The target is a tail protein, possibly a single domain of it: MIVTGDIYKIIFKEVQDFGIKAIYDSWNSIDAPLKDEAIVIITSTPIEPDTYWEKTFVYVSICVPDYLGKVNTVRLNELERLSALWIEDEIVCDFDGSWYMISKSSLGIERDNALKCSYVSIKLSFEILNVK

The starting minibinder is: PSKKELRELIEEIQRELRKVARAAEKEISGLEARIKASNSGKEKDELYAYIRRRVREIKAQMDVLFARLAAAKAELAQ

Modelled complex:
Amino acid sequence: MIVTGDIYKIIFKEVQDFGIKAIYDSWNSIDAPLKDEAIVIITSTPIEPDTYWEKTFVYVSICVPDYLGKVNTVRLNELERLSALWIEDEIVCDFDGSWYMISKSSLGIERDNALKCSYVSIKLSFEILNVK
Amino acid sequence: PSKKELRELIEEIQRELRKVARAAEKEISGLEARIKASNSGKEKDELYAYIRRRVREIKAQMDVLFARLAAAKAELAQ
């Protein structure tokens, strides 16, 4: 059976492909201004009880701090290209007697003025067939 | 088989896994929607029993594919 904590662990493993060491589960864990590249993983938690098929969303933000007071466009473009190739095909994998499917729902660029960073915003669809 | 052939087999199995998973999502989600819409306790009980059977059958199908995938990956790593 797959639970909310497993979703985070699965995505934590998948984001290792970006080679960015600082990984957070909350925006509130990051001090302003952002000093080094970081990944923020936000899991959505409303799982309906007594369902076999569950769908939730996971938001992965690949954050690039400003360079000399400006958006680091070169690095941001590079990460956007890597993100476009990341999870290009759906991932289907078994987990603890159940299985999950991950697909990439959307990809875009966002700005956080308080953290003085820009980020690649990736919305993942995380679907689970729980065998009960 | 060559390493190229093993990589192609792995990709083929992964494509089949995605196909089965998408079909299962459609089937099970549809059945759960019928349960949610039903006003009959008898109908709900029958649908839950059917879903439990279908989930076991789908898991058996997926487990064959996962086993084949694991075997192909193990052979590629040799």

All structures and binding effects here are predictions from computer-modelled interfaces, not measurements.

## Design 1: positions 21 and 59

Changing alanine 21 to valine and lysine 59 to leucine greatly decreases predicted affinity. Binder Val21 meets the same target residues as the alanine: Val92, Trp99 and Met101. Binder Leu59 keeps target Val131 but loses Gly97. A branched side chain may crowd position 21, though either substitution could be responsible.

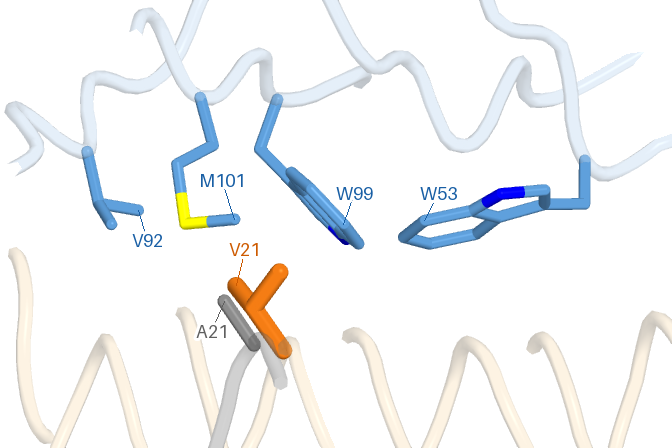
Alanine 21 to valine near target Val92, Trp99 and Met101, with the old side chain gray, the new one orange and target residues blue. Each close-up shows one of several predicted models, with close polar atoms joined by dashes; the text goes by what most predictions agree on, which may be fewer bonds.

## Design 2: position 51

With isoleucine 51 changed to leucine, the design is predicted to bind better and becomes the parent sequence. Both side chains touch target Tyr52, but binder Glu32 and Tyr48 now rest against it too, while binder Val55 shifts from target Val131 to Leu129. Moving the side chain's branch point may let the binder settle more closely around the tyrosine ring.

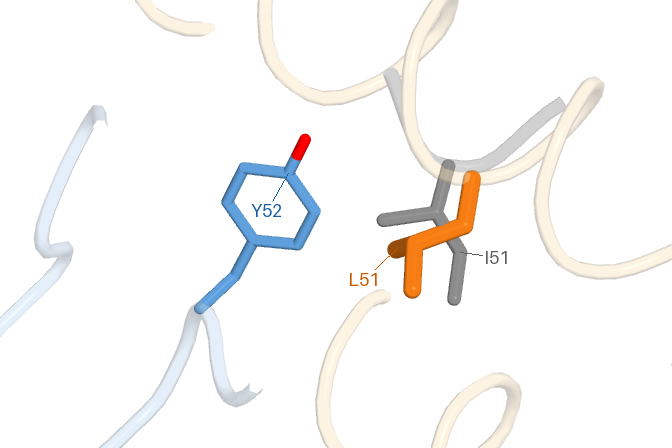
Isoleucine 51 to leucine beside target Tyr52.

## Design 3: position 66

Substituting phenylalanine 66 to serine leaves predicted binding about the same, so the parent sequence stays. The ring lay across target Val92, Cys93, Asp94 and Trp99. Serine still touches Trp99 and hydrogen-bonds to Asp94, while binder Asp63 gains a hydrogen bond to Trp99. These polar interactions may offset the lost nonpolar contact.

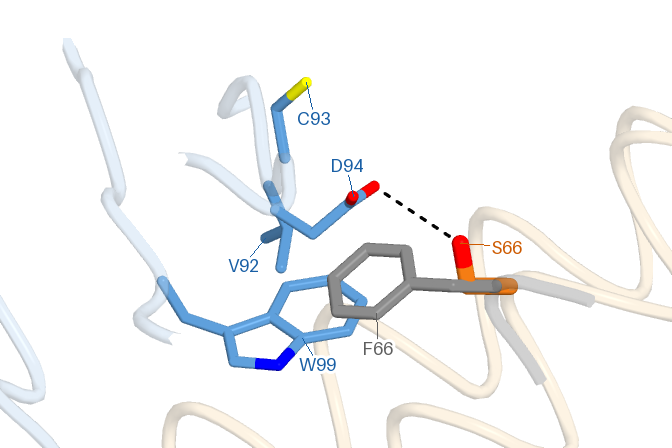
Phenylalanine 66 to serine with target Val92, Cys93, Asp94 and Trp99.

## Design 4: positions 25 and 55

Glutamate 25 to aspartate, with valine 55 to phenylalanine, scores far below the parent sequence. Binder Asp25 gains a hydrogen bond to target Trp53 and a salt bridge to target Lys55, and binder Phe55 keeps target Tyr52 and Leu129. However, binder Glu32 loses its hydrogen bond to the target's Trp53 backbone, and binder Ile28 leaves Leu129. The bulky ring may be displacing its neighbours.

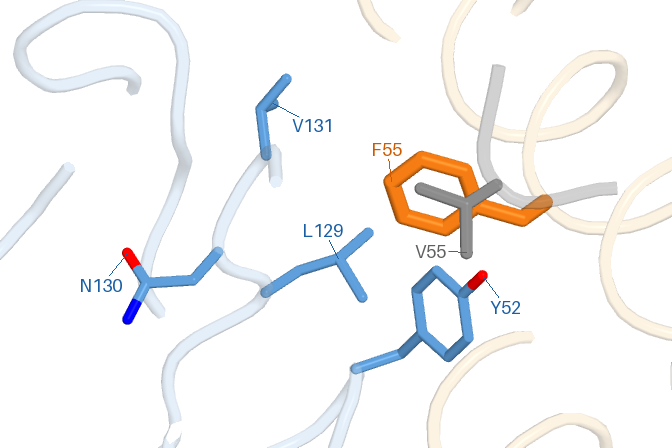
Valine 55 to phenylalanine near target Tyr52, Leu129 and Val131.

## Design 5: positions 32 and 59

Predicted binding is much weaker after changing glutamate 32 to aspartate and lysine 59 to arginine. Binder Arg59 adds contacts with target Ser98 and Trp99. Binder Glu32 hydrogen-bonded to the backbone of target Tyr52 and Trp53, whereas Asp32 only touches Thr51. Aspartate has the same charge but is a carbon shorter, so lost reach is a plausible cause.

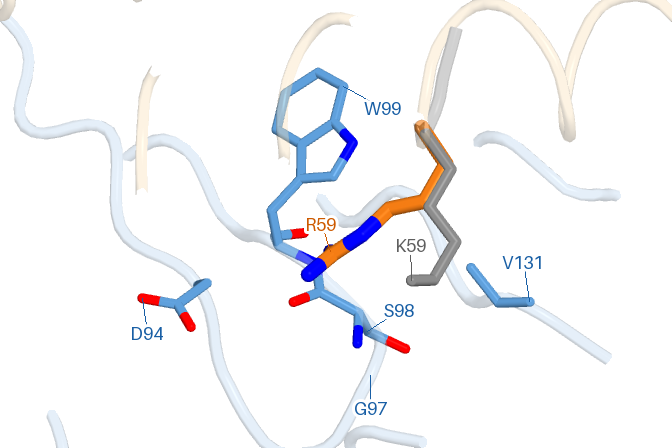
Lysine 59 to arginine near target Gly97, Ser98, Trp99 and Val131.

## Design 6: position 22

Arginine 22 to histidine scores level with the parent sequence and is not retained. The arginine formed salt bridges with target Glu90 and Glu127. Histidine hydrogen-bonds to Glu90 and still touches target Met101, suggesting that a polar partner can serve without a full positive charge.

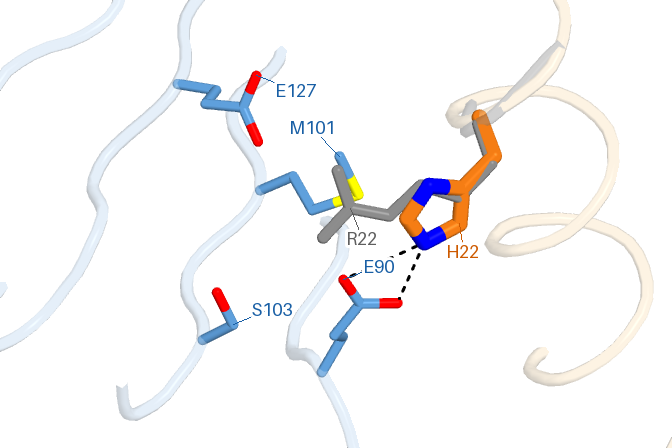
Arginine 22 to histidine with target Glu90, Met101 and Glu127.

## Design 7: positions 17 and 32

Combining leucine 17 to glycine with glutamate 32 to aspartate is predicted to diminish binding sharply. Binder Gly17 hardly reaches target Val92, and glycine tends to destabilize helices. Binder Asp32 merely grazes target Thr51, again without the backbone hydrogen bonds. Both losses may contribute.

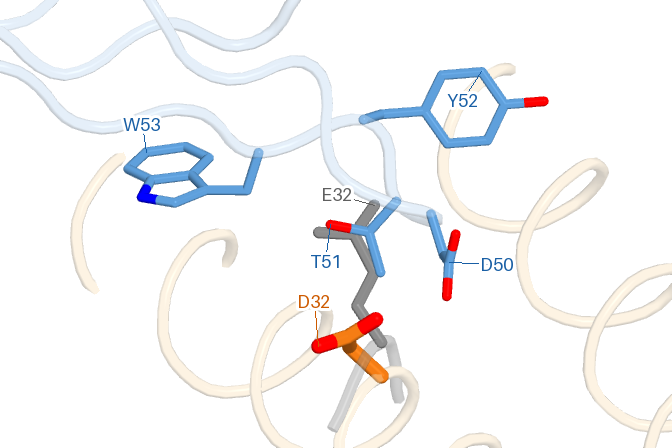
Glutamate 32 to aspartate near target Thr51, Tyr52 and Trp53.

## Design 8: positions 25 and 32

Changing glutamate 25 to alanine and glutamate 32 to methionine gives a design predicted to bind far worse. Its placement is too uncertain to assign new contacts. In the parent sequence, both glutamates engage target Trp53, through side-chain contact and a backbone hydrogen bond respectively. Methionine cannot readily replace that bond.

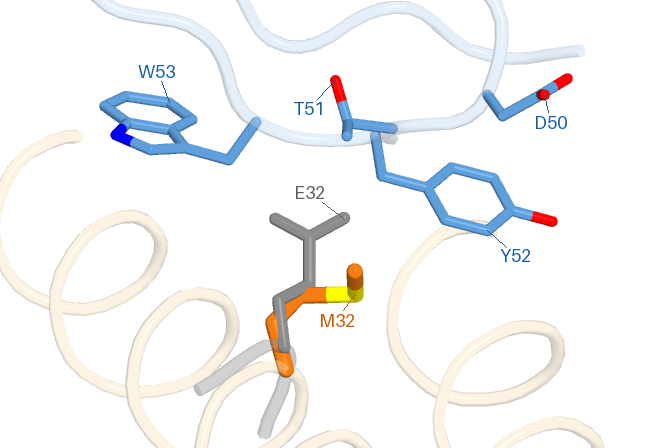
Glutamate 32 to methionine near target Thr51, Tyr52 and Trp53.

## Design 9: positions 18 and 66

Predicted affinity decreases steeply with arginine 18 to glutamine and phenylalanine 66 to leucine. Binder Gln18 keeps the hydrogen bond to the target's Glu90 backbone but loses Asp89 and Val92. Binder Leu66 gives up target Val92 and Cys93. Since serine is tolerated at 66, losing arginine's length and charge beside acidic residues is the likelier explanation, though untested alone.

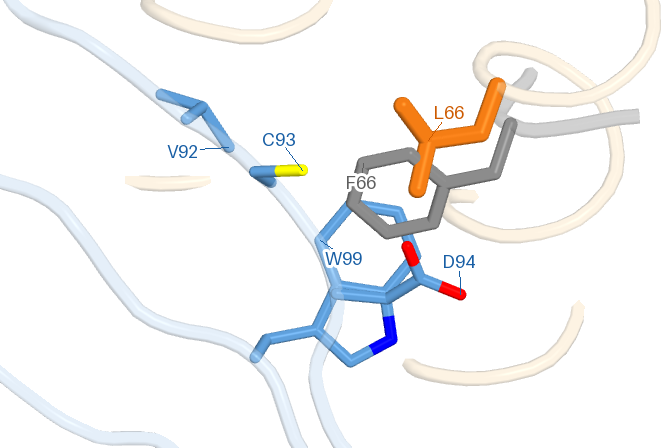
Phenylalanine 66 to leucine with target Val92, Cys93, Asp94 and Trp99.

## Design 10: positions 17 and 40

Leucine 17 to glutamine, together with serine 40 to aspartate, is predicted to boost binding, and both enter the parent sequence. Binder Gln17 touches target Val92 as leucine did, and binder Met62 replaces Ala21 against that valine. Position 40, in a binder loop, makes no lasting target contact before or after. The contacts do not clearly explain the gain or assign it to either substitution.

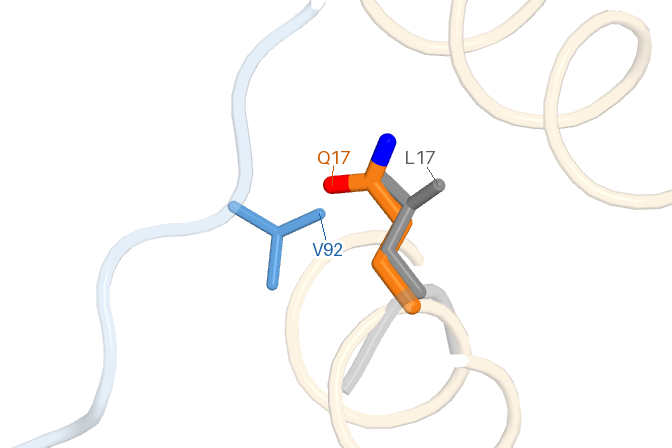
Leucine 17 to glutamine beside target Val92.

## Design 11: positions 28 and 32

The pairing of isoleucine 28 to valine and glutamate 32 to methionine scores far below the new parent sequence. Binder Val28 preserves contact with target Trp53 and Leu129. Binder Met32 touches target Thr51 and Trp53 but makes no backbone hydrogen bonds, suggesting that length without a carboxylate is insufficient.

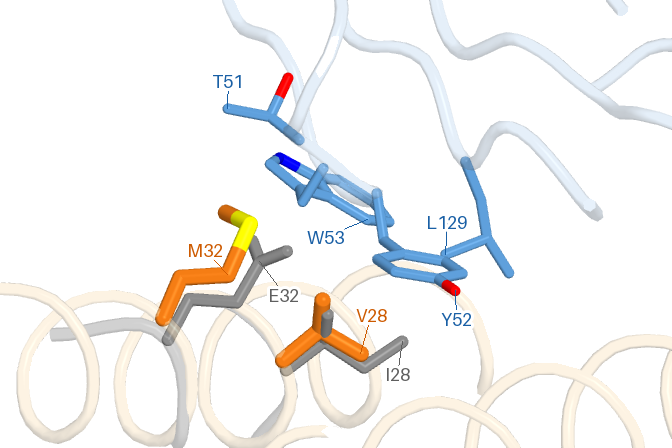
Isoleucine 28 to valine and glutamate 32 to methionine with target Thr51, Tyr52, Trp53 and Leu129.

## Design 12: position 62

Methionine 62 to tryptophan makes predicted binding much weaker. Binder Trp62 meets target Val92 and Trp99 as methionine did, but binder Phe66 loses both. Since Phe66 is replaceable, the larger cost may be fitting a rigid ring into space suited to a flexible chain.

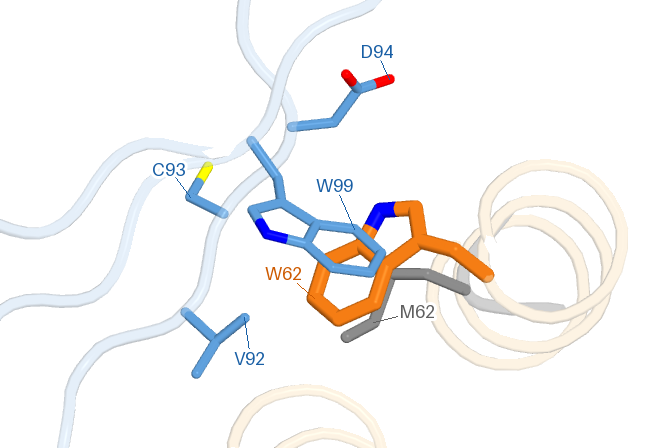
Methionine 62 to tryptophan near target Val92 and Trp99.

## Design 13: positions 18 and 66

With arginine 18 to lysine and phenylalanine 66 to methionine, the design is predicted to bind far worse. Binder Lys18 only skims target Asp89, Glu90 and Val92, losing the backbone hydrogen bond. Binder Met66 retains just target Cys93 and Asp94. Positive charge alone seems not to replace arginine's broad guanidinium group, although Met66 may share responsibility.

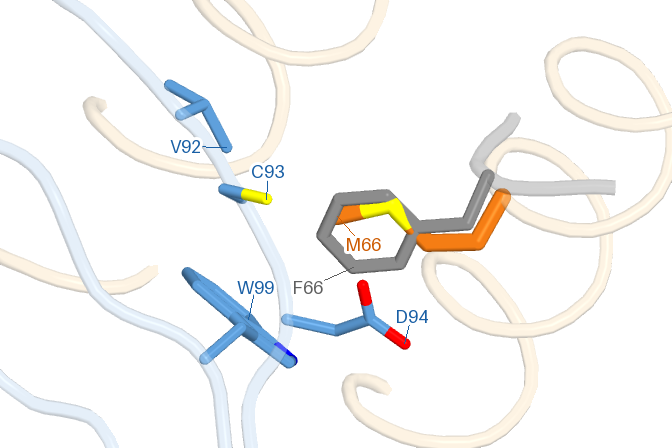
Phenylalanine 66 to methionine with target Val92, Cys93, Asp94 and Trp99.

## Design 14: positions 25 and 32

Glutamate 25 to lysine, alongside glutamate 32 to isoleucine, greatly decreases predicted affinity. No reliable binding arrangement emerges. Lysine could in principle relieve the repulsion between binder Glu25 and target Glu127, but isoleucine's side chain cannot make the hydrogen bonds of binder Glu32.

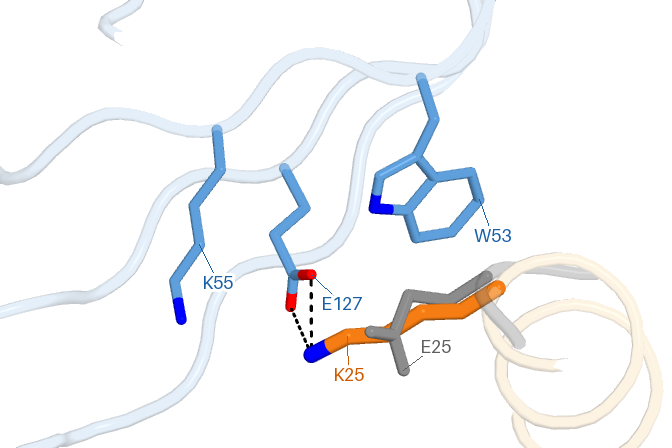
Glutamate 25 to lysine near target Trp53, Lys55 and Glu127.

## Design 15: position 52

Predicted binding is essentially unchanged by arginine 52 to asparagine, and the parent sequence stands. Binder Asn52 keeps the arginine's contact with target Tyr52 and adds a hydrogen bond. That bond may simply replace one with water, bringing little net benefit.

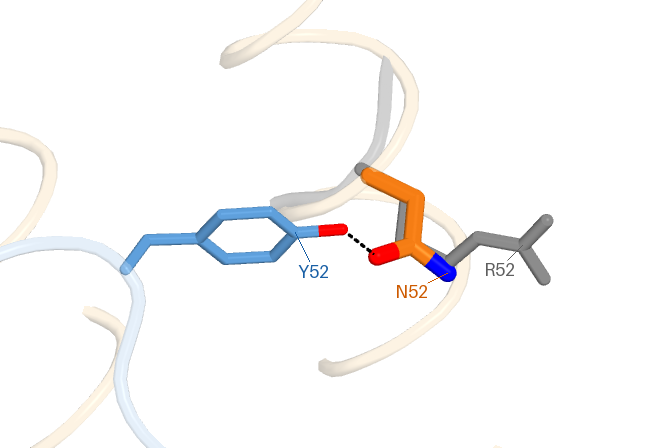
Arginine 52 to asparagine beside target Tyr52.

## Design 16: position 25

Glutamate 25 to serine scores about the same as the parent sequence and is not carried forward. Binder Ser25 still touches target Trp53 and replaces the repulsion with target Glu127 by a hydrogen bond. Glutamate thus appears dispensable here, pointing toward position 32 as the main cost in designs 8 and 14.

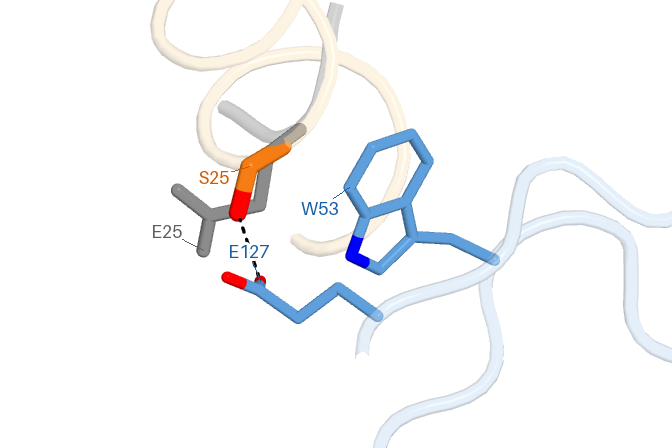
Glutamate 25 to serine with target Trp53 and Glu127.

## What the target favors

The best design is design 10, which carries leucine 17 to glutamine, serine 40 to aspartate and isoleucine 51 to leucine. It is predicted to bind far better than the start, with a confidently modelled interface.

Its sequence is: PSKKELRELIEEIQREQRKVARAAEKEISGLEARIKASNDGKEKDELYAYLRRRVREIKAQMDVLFARLAAAKAELAQ

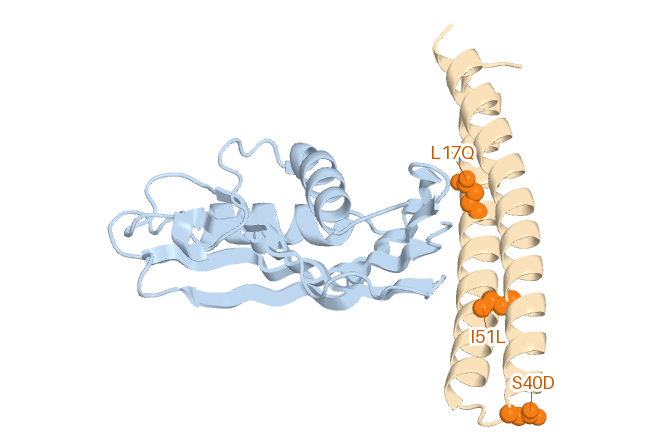
The final complex, with the target pale blue, the binder pale orange and side chains that differ from the start as orange spheres.

The predictions favor a binder with polar anchors on the target's backbone: Glu32 reaching Tyr52 and Trp53, and Arg18 reaching Glu90. Every design replacing either is predicted to bind far worse, although each also carries another substitution.

They also favor modest nonpolar side chains on the target's hydrophobic surface: binder Leu51 and Val55 at Tyr52, Ile28 at Trp53 and Leu129, and Ala21 and Met62 at Trp99. Binder Gln17 is favored in combination with Asp40, and positions 22, 25, 52 and 66 each tolerate a smaller polar residue. The changes to avoid are replacing the anchors, even with the same charge, putting tryptophan at 62 and, less certainly, enlarging 21 or 55 or replacing Lys59.